Designing a minibinder against a bacterial DUF5675 family protein

A tryptophan on a surface loop is the landmark of this site on the target, a bacterial DUF5675 family protein. Around it lie lysines, an arginine and a stretch of strand and loop offering nonpolar side chains and backbone hydrogen bonds. The binder is a helical protein of 82 residues. All structures and binding effects described here are computed, and none has been measured in a laboratory.

Target sequence: MKVLRYERFLKSQYGTFSKVTLFDENKNILANFTGLECIGEPTNESGLKRPIKPSIYAATWIWSANYSPVLKIKIPHVYSDELSKNRLIRIHHGSWLKDTIGCLLLGLCFLYNAQGEIIGIGKTRLAMKKLYELIGENDFIVEVIDAN

Starting binder sequence: MTLQEIFDSMKSFLDYLKKEKGVPENIIIVLEEIGEDTFQDFLDLGKDYSVEDFVKEMKEKGPSDEYDIYYDEFKKYVEENQ

A model of the two together, with the target as the first chain:
């Protein structure tokens, strides 16, 4: 199975930012992306607007009423026995912290303010299309790592 | 103006900011991202939108404060080039 790895490297008032890497079944790098998640202590509990716990998750493609019409594709549903008890976590497009309440956002670049701080991620619709084209509608693995 | 004409004018405005006003590229990239997201949302909704509607949506989607001047300048730019 292919592996999509969110490696969290920066936490700020603007979000939790990741370098994201897609690996094929032989651990070769297929693509690089950028990632954005909520801030705060990781949790599997709903309603707290906090990132999911660092772990290995399964992912499958679903038609999302909110995101799939805009993207013209299915999107990943990220799950495990512990996570799915309380949260419905997806990978979808969005550039800013306010675009997520716990889902994993995916982009192709980082966005910066005038002071040179990372404030968001960009080309997020294109990132979702690229992910879909590289994986197809096959199941895959999502790995989330806190890198310190 | 059509939605496509508004979007084309936004891209022309961003080129003007970069070339004539010397606005940093990282600011231009942010404004372009917001404009592209606004264009795609409006295209999907299939309604007629004014320049004012487009600018309002950009303000709602994007960061505030230091970017507010550029949303207002875009509106003026379109008005001056009609």
């Amino acid at each position: 199975m292919k592996v999509l790895r969110y490696e969290r490297f920066l936490k700020s008032q603007y979000g939790t930012f990741s370098k994201v890497t897609l690996f094929d079944e032989n651990k070769n790098i297929l693509a690089n992306f950028t990632g954005l998640e909520c801030i705060g202590e990781p949790t599997n509990e709903s309603g707290l607007k906090r990132p999911i716990k660092p772990s290995i998750y399964a992912a499958t493609w679903i038609w999302s009423a909110n995101y799939s019409p805009v993207l013209k594709i299915k999107i990943p549903h990220v799950y495990s026995d512990e996570l799915s008890k309380n949260r419905l976590i997806r990978i979808h497009h969005g550039s800013w912290l306010k675009d997520t309440i716990g889902c994993l956002l995916l982009g192709l670049c980082f966005l910066y303010n005038a002071q040179g701080e990372i404030i968001g991620i960009g080309k997020t619709r294109l990132a979702m299309k690229k992910l879909y084209e590289l994986i197809g509608e096959n199941d895959f693995i999502v790995e989330v790592i806190d890198a310190n | 103006m059509t939605l496509q004409e508004i979007f084309d004018s936004m891209k022309s405005f961003l080129d003007y900011l970069k070339k004539e006003k010397g606005v940093p590229e990282n600011i231009i990239i942010v404004l372009e991202e917001i404009g592209e997201d606004t264009f795609q949302d409006f295209l999907d909704l299939g309604k007629d939108y004014s320049v004012e509607d487009f600018v309002k949506e950009m303000k709602e989607k994007g960061p505030s404060d230091e970017y507010d001047i550029y949303y207002d300048e875009f509106k003026k730019y379109v008005e001056e080039n009609q």

At the start, the binder's Val30, Ile34 and Pro63 rest against the target's Trp96. Near the beginning of the binder's second helix, Asn26 and Ile27 meet the target's Tyr112, Asn113 and Ala114. Further along, Glu33 and Glu36 pair with the target's Lys123, Asp37 and Asp41 with Arg125, and Asp44 with Lys72. Each candidate changes the binder and is compared with the working design, the best one so far.

The first candidate, Pro63Trp, makes predicted binding far weaker. Pro63 lies in the loop after the binder's third helix, against the target's Trp96, and with tryptophan there the complex cannot be modelled reliably. The large ring may not fit, or the loop may need proline's rigidity.

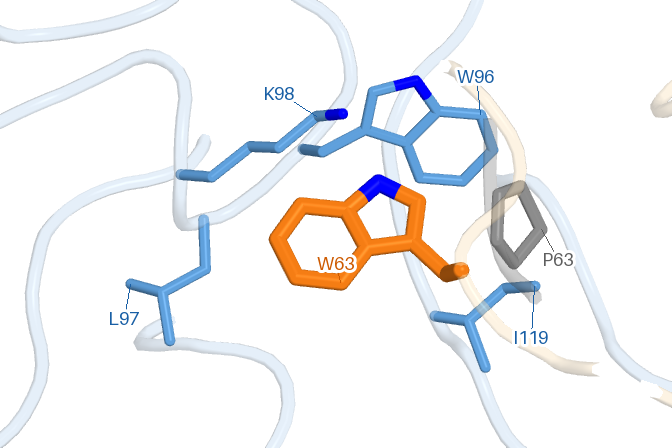
Pro63Trp near the target's Trp96, Leu97, Lys98 and Ile119, with the old side chain gray, the new one orange and target residues blue. Here and below, any dashes link polar atoms that lie close in one sampled model; some don't hold up in repeat predictions, and the text doesn't count them.

Ile27Leu leaves predicted affinity about the same. Either side chain reaches the target's Ala114, so this contact seems to tolerate a different branching pattern. The binder's Asp44 loses its salt bridge to Lys72 at no evident cost. Ile27 stays.

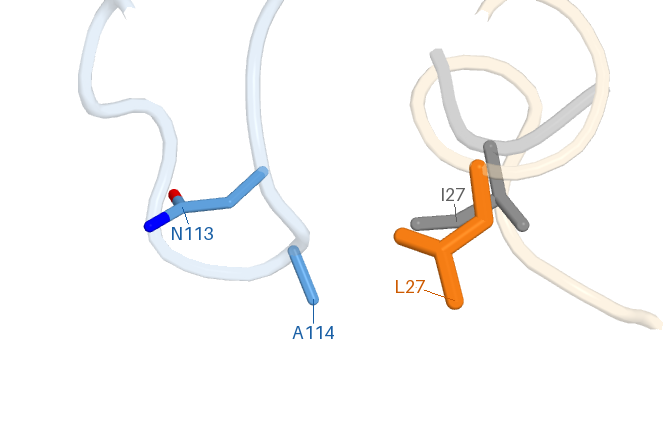
Ile27Leu beside the target's Asn113 and Ala114.

With Asn26Tyr and Glu36Ala together, predicted affinity decreases. Asn26 lay against the target's Tyr112 and hydrogen-bonded to the Asn113 backbone, while Glu36 paired with Lys123. The candidate has no dependable predicted arrangement, and either change could be responsible. Neither is kept.

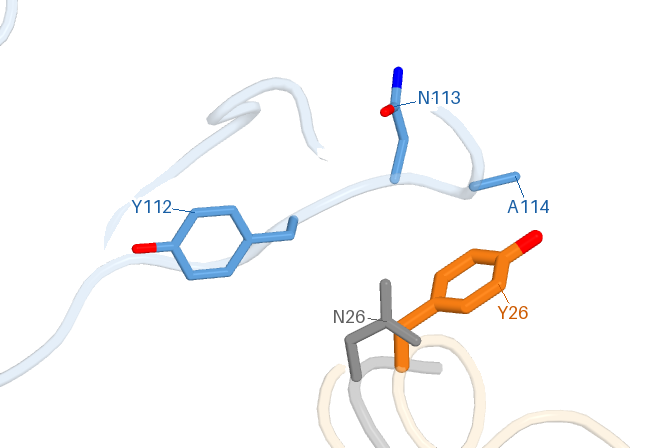
Asn26Tyr beside the target's Tyr112, Asn113 and Ala114.

The predicted effect of Asp37Arg is neutral. The salt bridge to the target's Arg125 gives way to one with Asp99. The binder's Glu33 gains a hydrogen bond to Ser95, while Val30 leaves Trp96 and Asp44 leaves Lys72. Gains and losses may cancel, and the working design stands.

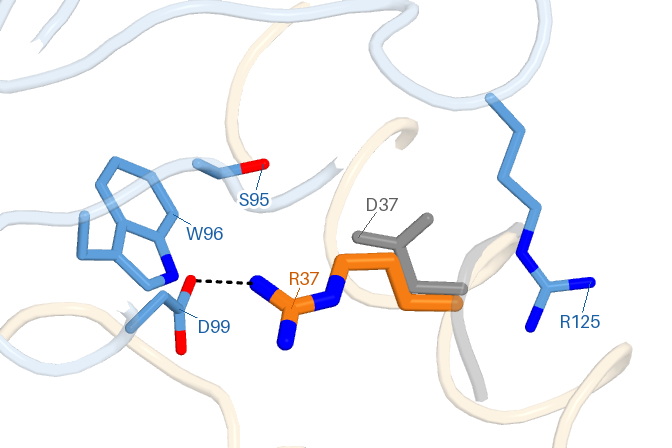
Asp37Arg among the target's Ser95, Trp96, Asp99 and Arg125.

Glu73Leu is level with the working design by the score. Neither side chain at this position in the fourth helix makes a lasting contact with the target, so the added hydrophobicity has no apparent partner. The change is dropped.

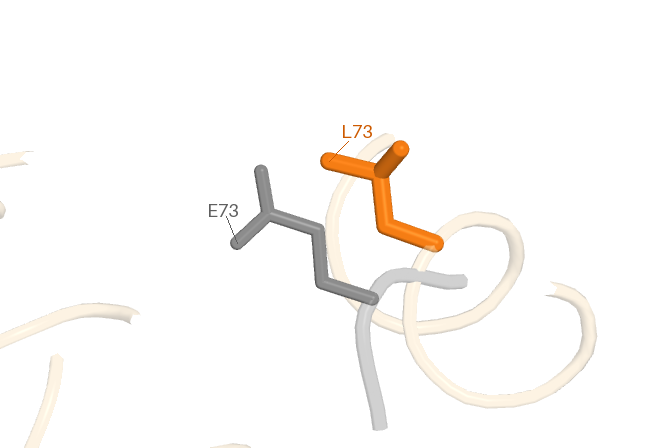
Glu73Leu, with no target residue near enough to draw.

Pairing Asn26Ile with Pro63Ile is predicted to destabilize the complex greatly, and no trustworthy model of it emerges. Isoleucine cannot make Asn26's side-chain hydrogen bond to the target's Asn113, nor copy the ring that Pro63 sets against Trp96. The blame cannot be divided, though both positions have also featured in earlier losses.

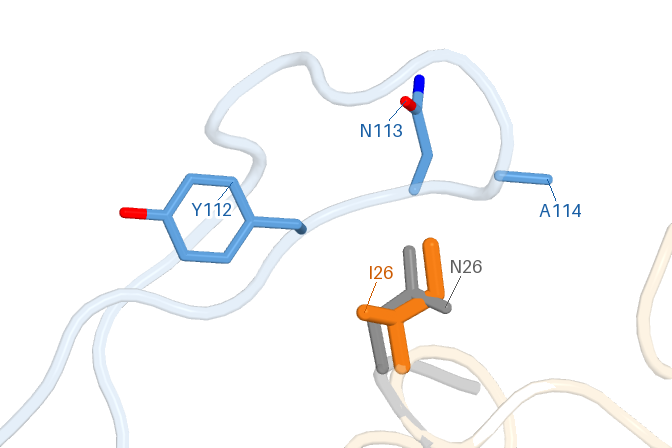
Asn26Ile next to the target's Tyr112, Asn113 and Ala114.

Predicted binding hardly moves with Glu66Asn. Glu66, in the fourth helix, only grazes the target's Asn113, Ala114 and Gln115, and the shorter asparagine makes no persistent contact. That fringe seems to contribute little, and Glu66 remains.

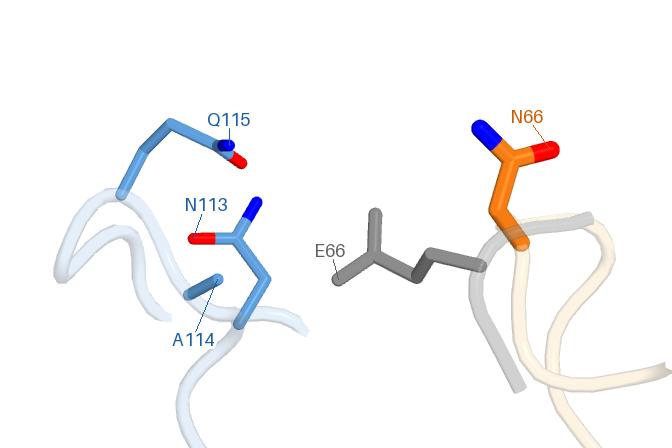
Glu66Asn near the target's Asn113, Ala114 and Gln115.

Glu36Gln weakens predicted binding. Glutamine has nearly the shape of glutamate but no charge, and the salt bridge to the target's Lys123 disappears, as does Asp44's to Lys72. New contacts from the binder's Pro63 to Ile119, and from its Tyr67 to Tyr112 and Asn113, do not compensate. The charge at position 36 appears to matter.

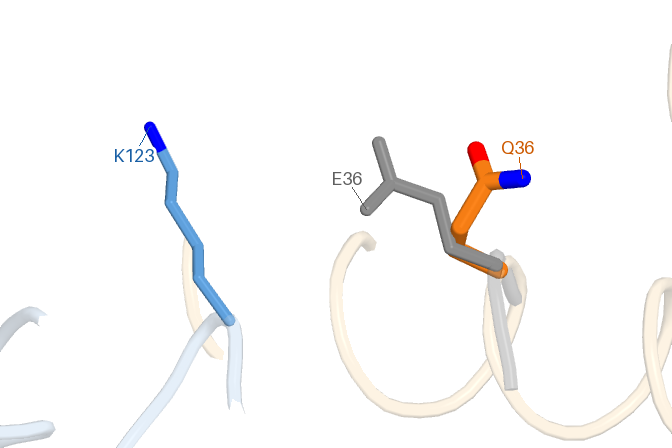
Glu36Gln beside the target's Lys123.

With Pro24Asn, predicted affinity increases greatly. Pro24, in the loop leading into the second helix, has no stable contact with the target, whereas asparagine settles against Ala114. One small contact is a thin explanation for so large a gain; asparagine may also free the backbone or cap the helix, as it often does. This candidate becomes the working design.

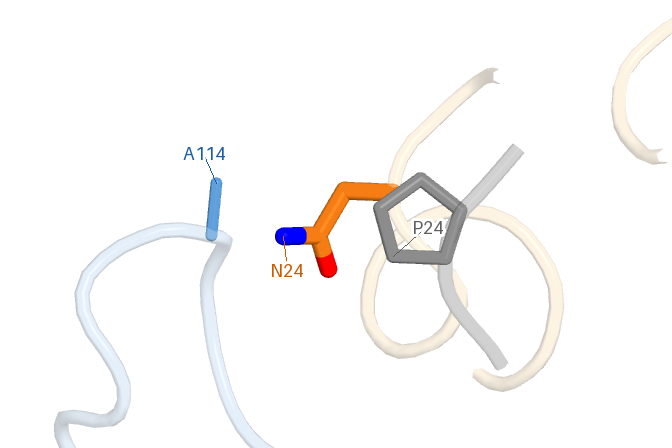
Pro24Asn beside the target's Ala114.

Asp37Asn with Asp44Glu makes no clear difference to predicted affinity. In this working design Asp37 only brushes the target's Ser95 and Arg125, and asparagine lies against Arg125. Glu44 keeps the salt bridge to Lys72 despite its extra length. The pair is not carried forward.

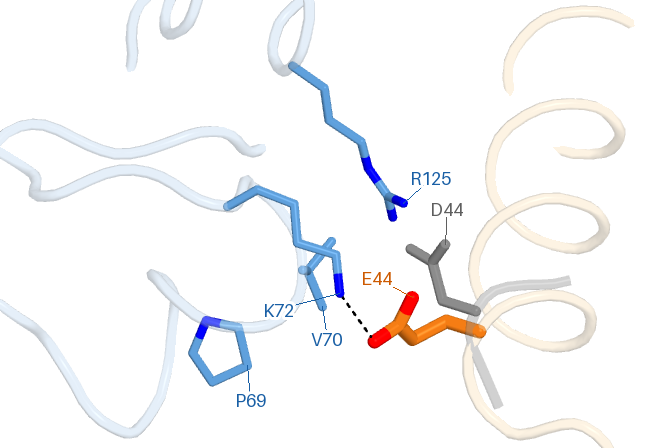
Asp44Glu with the target's Pro69, Val70, Lys72 and Arg125.

Asp68Asn is superior by the score and joins the working design. Neither residue at this fourth-helix position holds a contact with the target, and the only difference at the interface is that the binder's Tyr67 leaves Ile119. The contacts do not explain the gain.

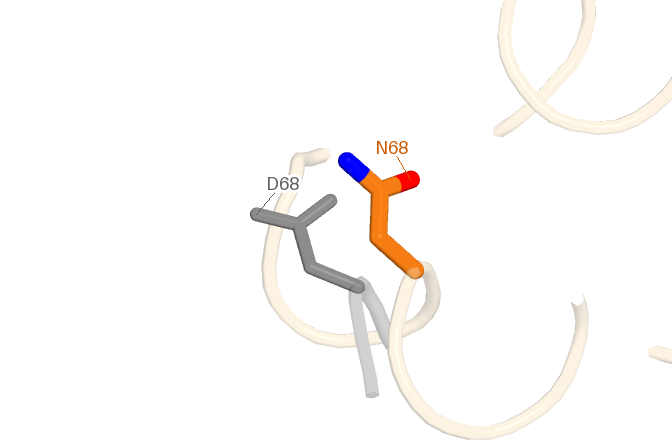
Asp68Asn, with no target residue within drawing range.

Glu36Gln, now made on the updated working design, again has a negative predicted effect. The salt bridge to the target's Lys123 goes, and the binder's Glu33 stops nestling against that lysine, although Tyr67 regains Ile119. The same loss in a second background strengthens the case for an acid here.

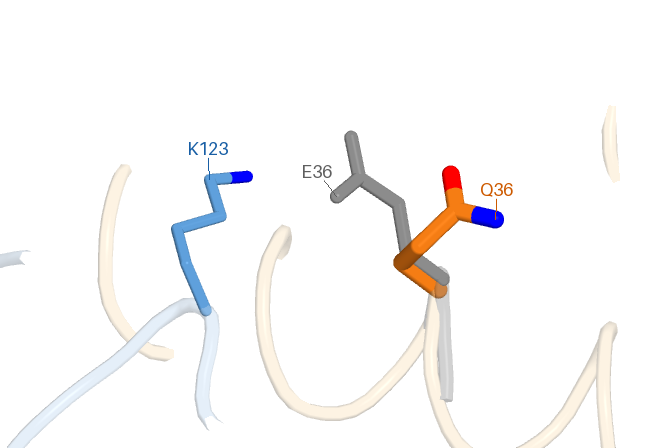
Glu36Gln and the target's Lys123.

Asn24Arg combined with Ile34Met gives much weaker predicted binding. Arg24 replaces asparagine's close fit against the target's Ala114 with a hydrogen bond to its backbone, while Met34 still touches Trp96. Both new side chains are longer and more flexible, which may loosen the fit, but their effects cannot be separated. Both are discarded.

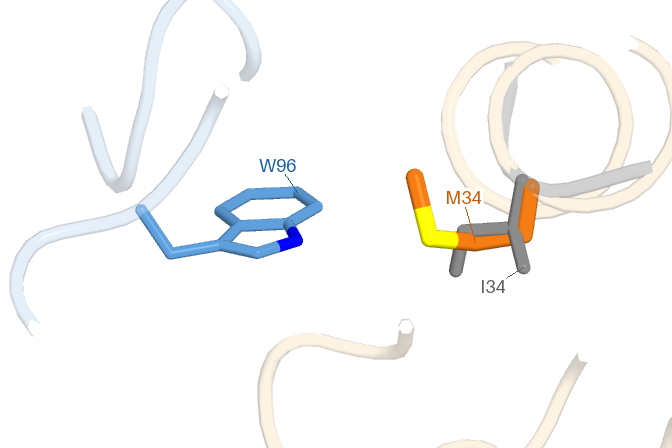
Ile34Met beside the target's Trp96.

Ile27Val together with Asp37Asn is predicted to stabilize the complex, and both enter the working design. The smaller valine still reaches the target's Ala114. Asn37 lies against Arg125, where the aspartate formed a salt bridge in the preceding working design, and the binder's Glu33 loses some packing with Lys123. Asp37Asn was neutral alongside Asp44Glu, which hints at a role for valine, but no candidate tests either alone.

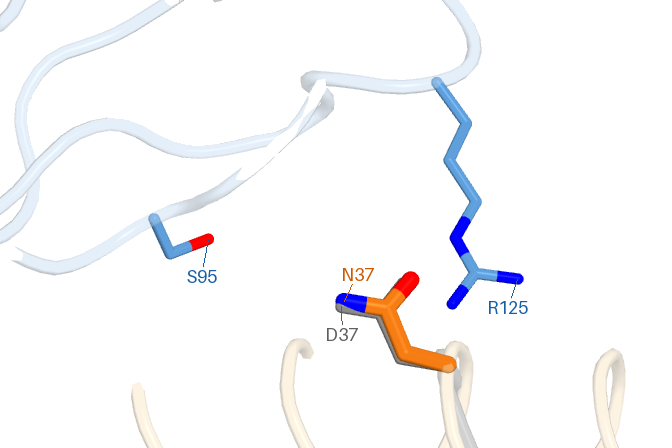
Asp37Asn near the target's Ser95 and Arg125.

Predicted affinity decreases sharply with Asn24Pro and Asn37Arg. The restored proline only skims the target's Ala114, and Arg37 trades the contact with Arg125 for a hydrogen bond to Ser95. Since Pro24Asn alone brought a large gain and arginine at 37 was tolerated earlier, the proline is the likelier cause, though the background differs.

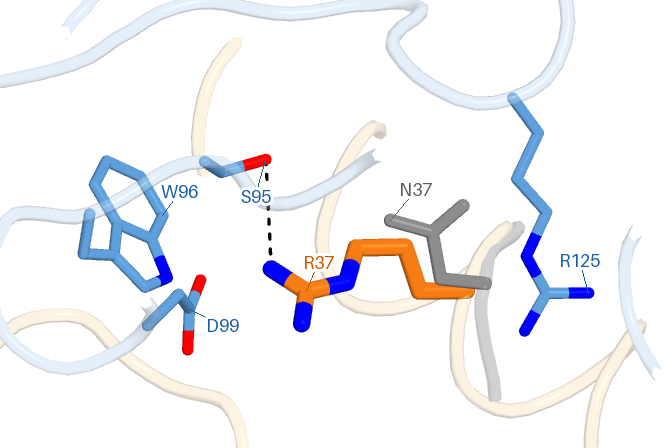
Asn37Arg among the target's Ser95, Trp96, Asp99 and Arg125.

Glu60Lys leaves predicted binding essentially unchanged. This third-helix residue hydrogen-bonds to the target's Lys98 through its backbone, and the bond survives the charge reversal, so the side chain seems to play little part. Glu60 is retained.

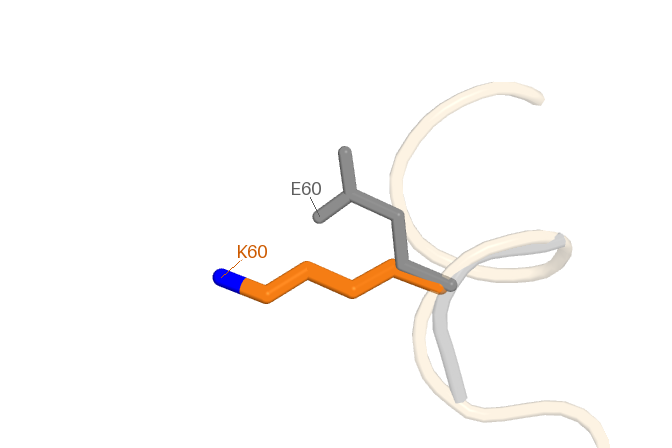
Glu60Lys, with no target residue close enough to show.

Asp41Pro is inferior by the score. Proline touches the target's Val70 and Arg125 but gives up the salt bridge to that arginine. The binder's Asn37 shifts from Arg125 to Ser95, and Asp44 loses Lys72. Glu33 gains Leu111 and Lys61 moves away from the like-charged Arg125, yet these probably cannot offset the lost ion pairs and the strain of proline in a helix.

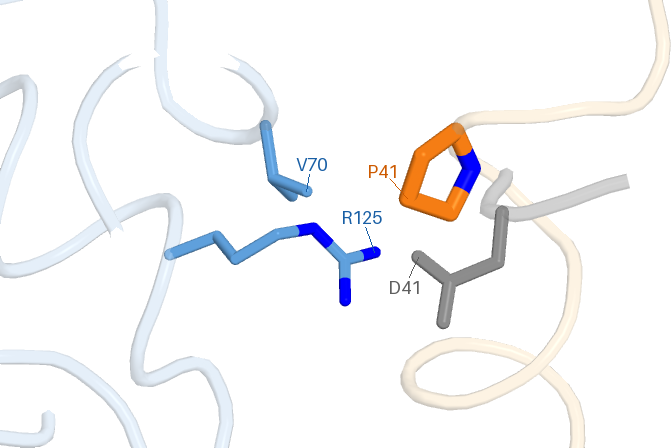
Asp41Pro beside the target's Val70 and Arg125.

For Val27Ala with Glu33Lys, the predicted effect is strongly negative. Alanine no longer holds the target's Ala114. Glu33 sat against Gly122 and engaged Lys123 through a salt bridge and a backbone hydrogen bond, whereas lysine hardly meets Lys123 and probably repels it. The binder's Asn37 also loses Arg125. Either change could account for the drop.

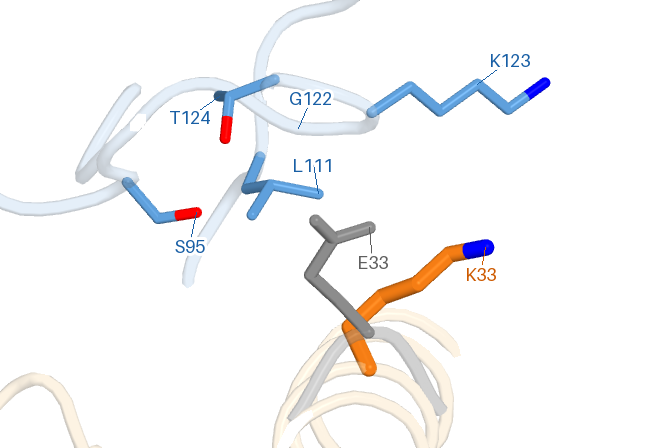
Glu33Lys among the target's Ser95, Leu111, Gly122, Lys123 and Thr124.

Glu60Phe neither raises nor lowers predicted affinity appreciably. The backbone hydrogen bond to the target's Lys98 persists and the ring finds no partner, again suggesting indifference to the side chain. The change is not adopted.

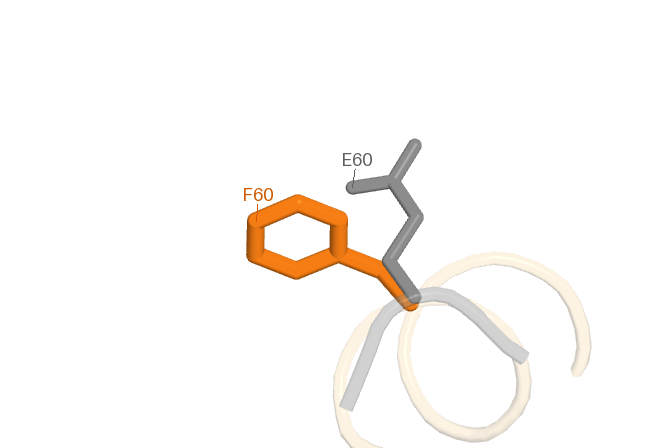
Glu60Phe, with no target residue near enough to appear.

The best design overall carries Pro24Asn, Ile27Val, Asp37Asn and Asp68Asn. Its predicted binding is far stronger than that of the starting design, and its interface is modelled with confidence.

Final binder sequence: MTLQEIFDSMKSFLDYLKKEKGVNENVIIVLEEIGENTFQDFLDLGKDYSVEDFVKEMKEKGPSDEYNIYYDEFKKYVEENQ

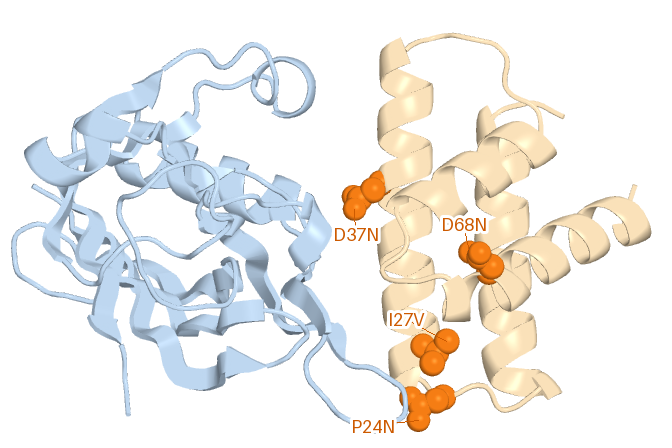
The whole final complex, with the target pale blue, the binder pale orange and side chains that differ from the start as orange spheres.

The predictions favor a binder that grips the target's Tyr112 to Ala114 stretch with compact side chains: asparagine at 24, asparagine at 26 for the backbone hydrogen bond, and a branched nonpolar residue at 27, valine in the best design. The target's Trp96 is covered by Val30, Ile34 and Pro63. Of these, only Pro63 is changed alone, and its replacement by tryptophan is very costly in the prediction.

Along the basic edge, the predictions favor Glu33 and Glu36 facing the target's Lys123, Asp41 facing Arg125, and an acid at 44 facing Lys72, though that last pairing seems less important. The evidence for charge is cleanest at 36, while 37 does well with neutral asparagine. Asn68 helps for reasons the contacts do not reveal, and positions 60, 66 and 73 tolerate the changes tried. The predictions argue against proline at 24 or 41, bulk at 63 and loss of charge at 36. With less certainty, because the changes came in pairs, they also argue against arginine at 24, hydrophobic replacements at 26, alanine at 27, lysine at 33 and methionine at 34.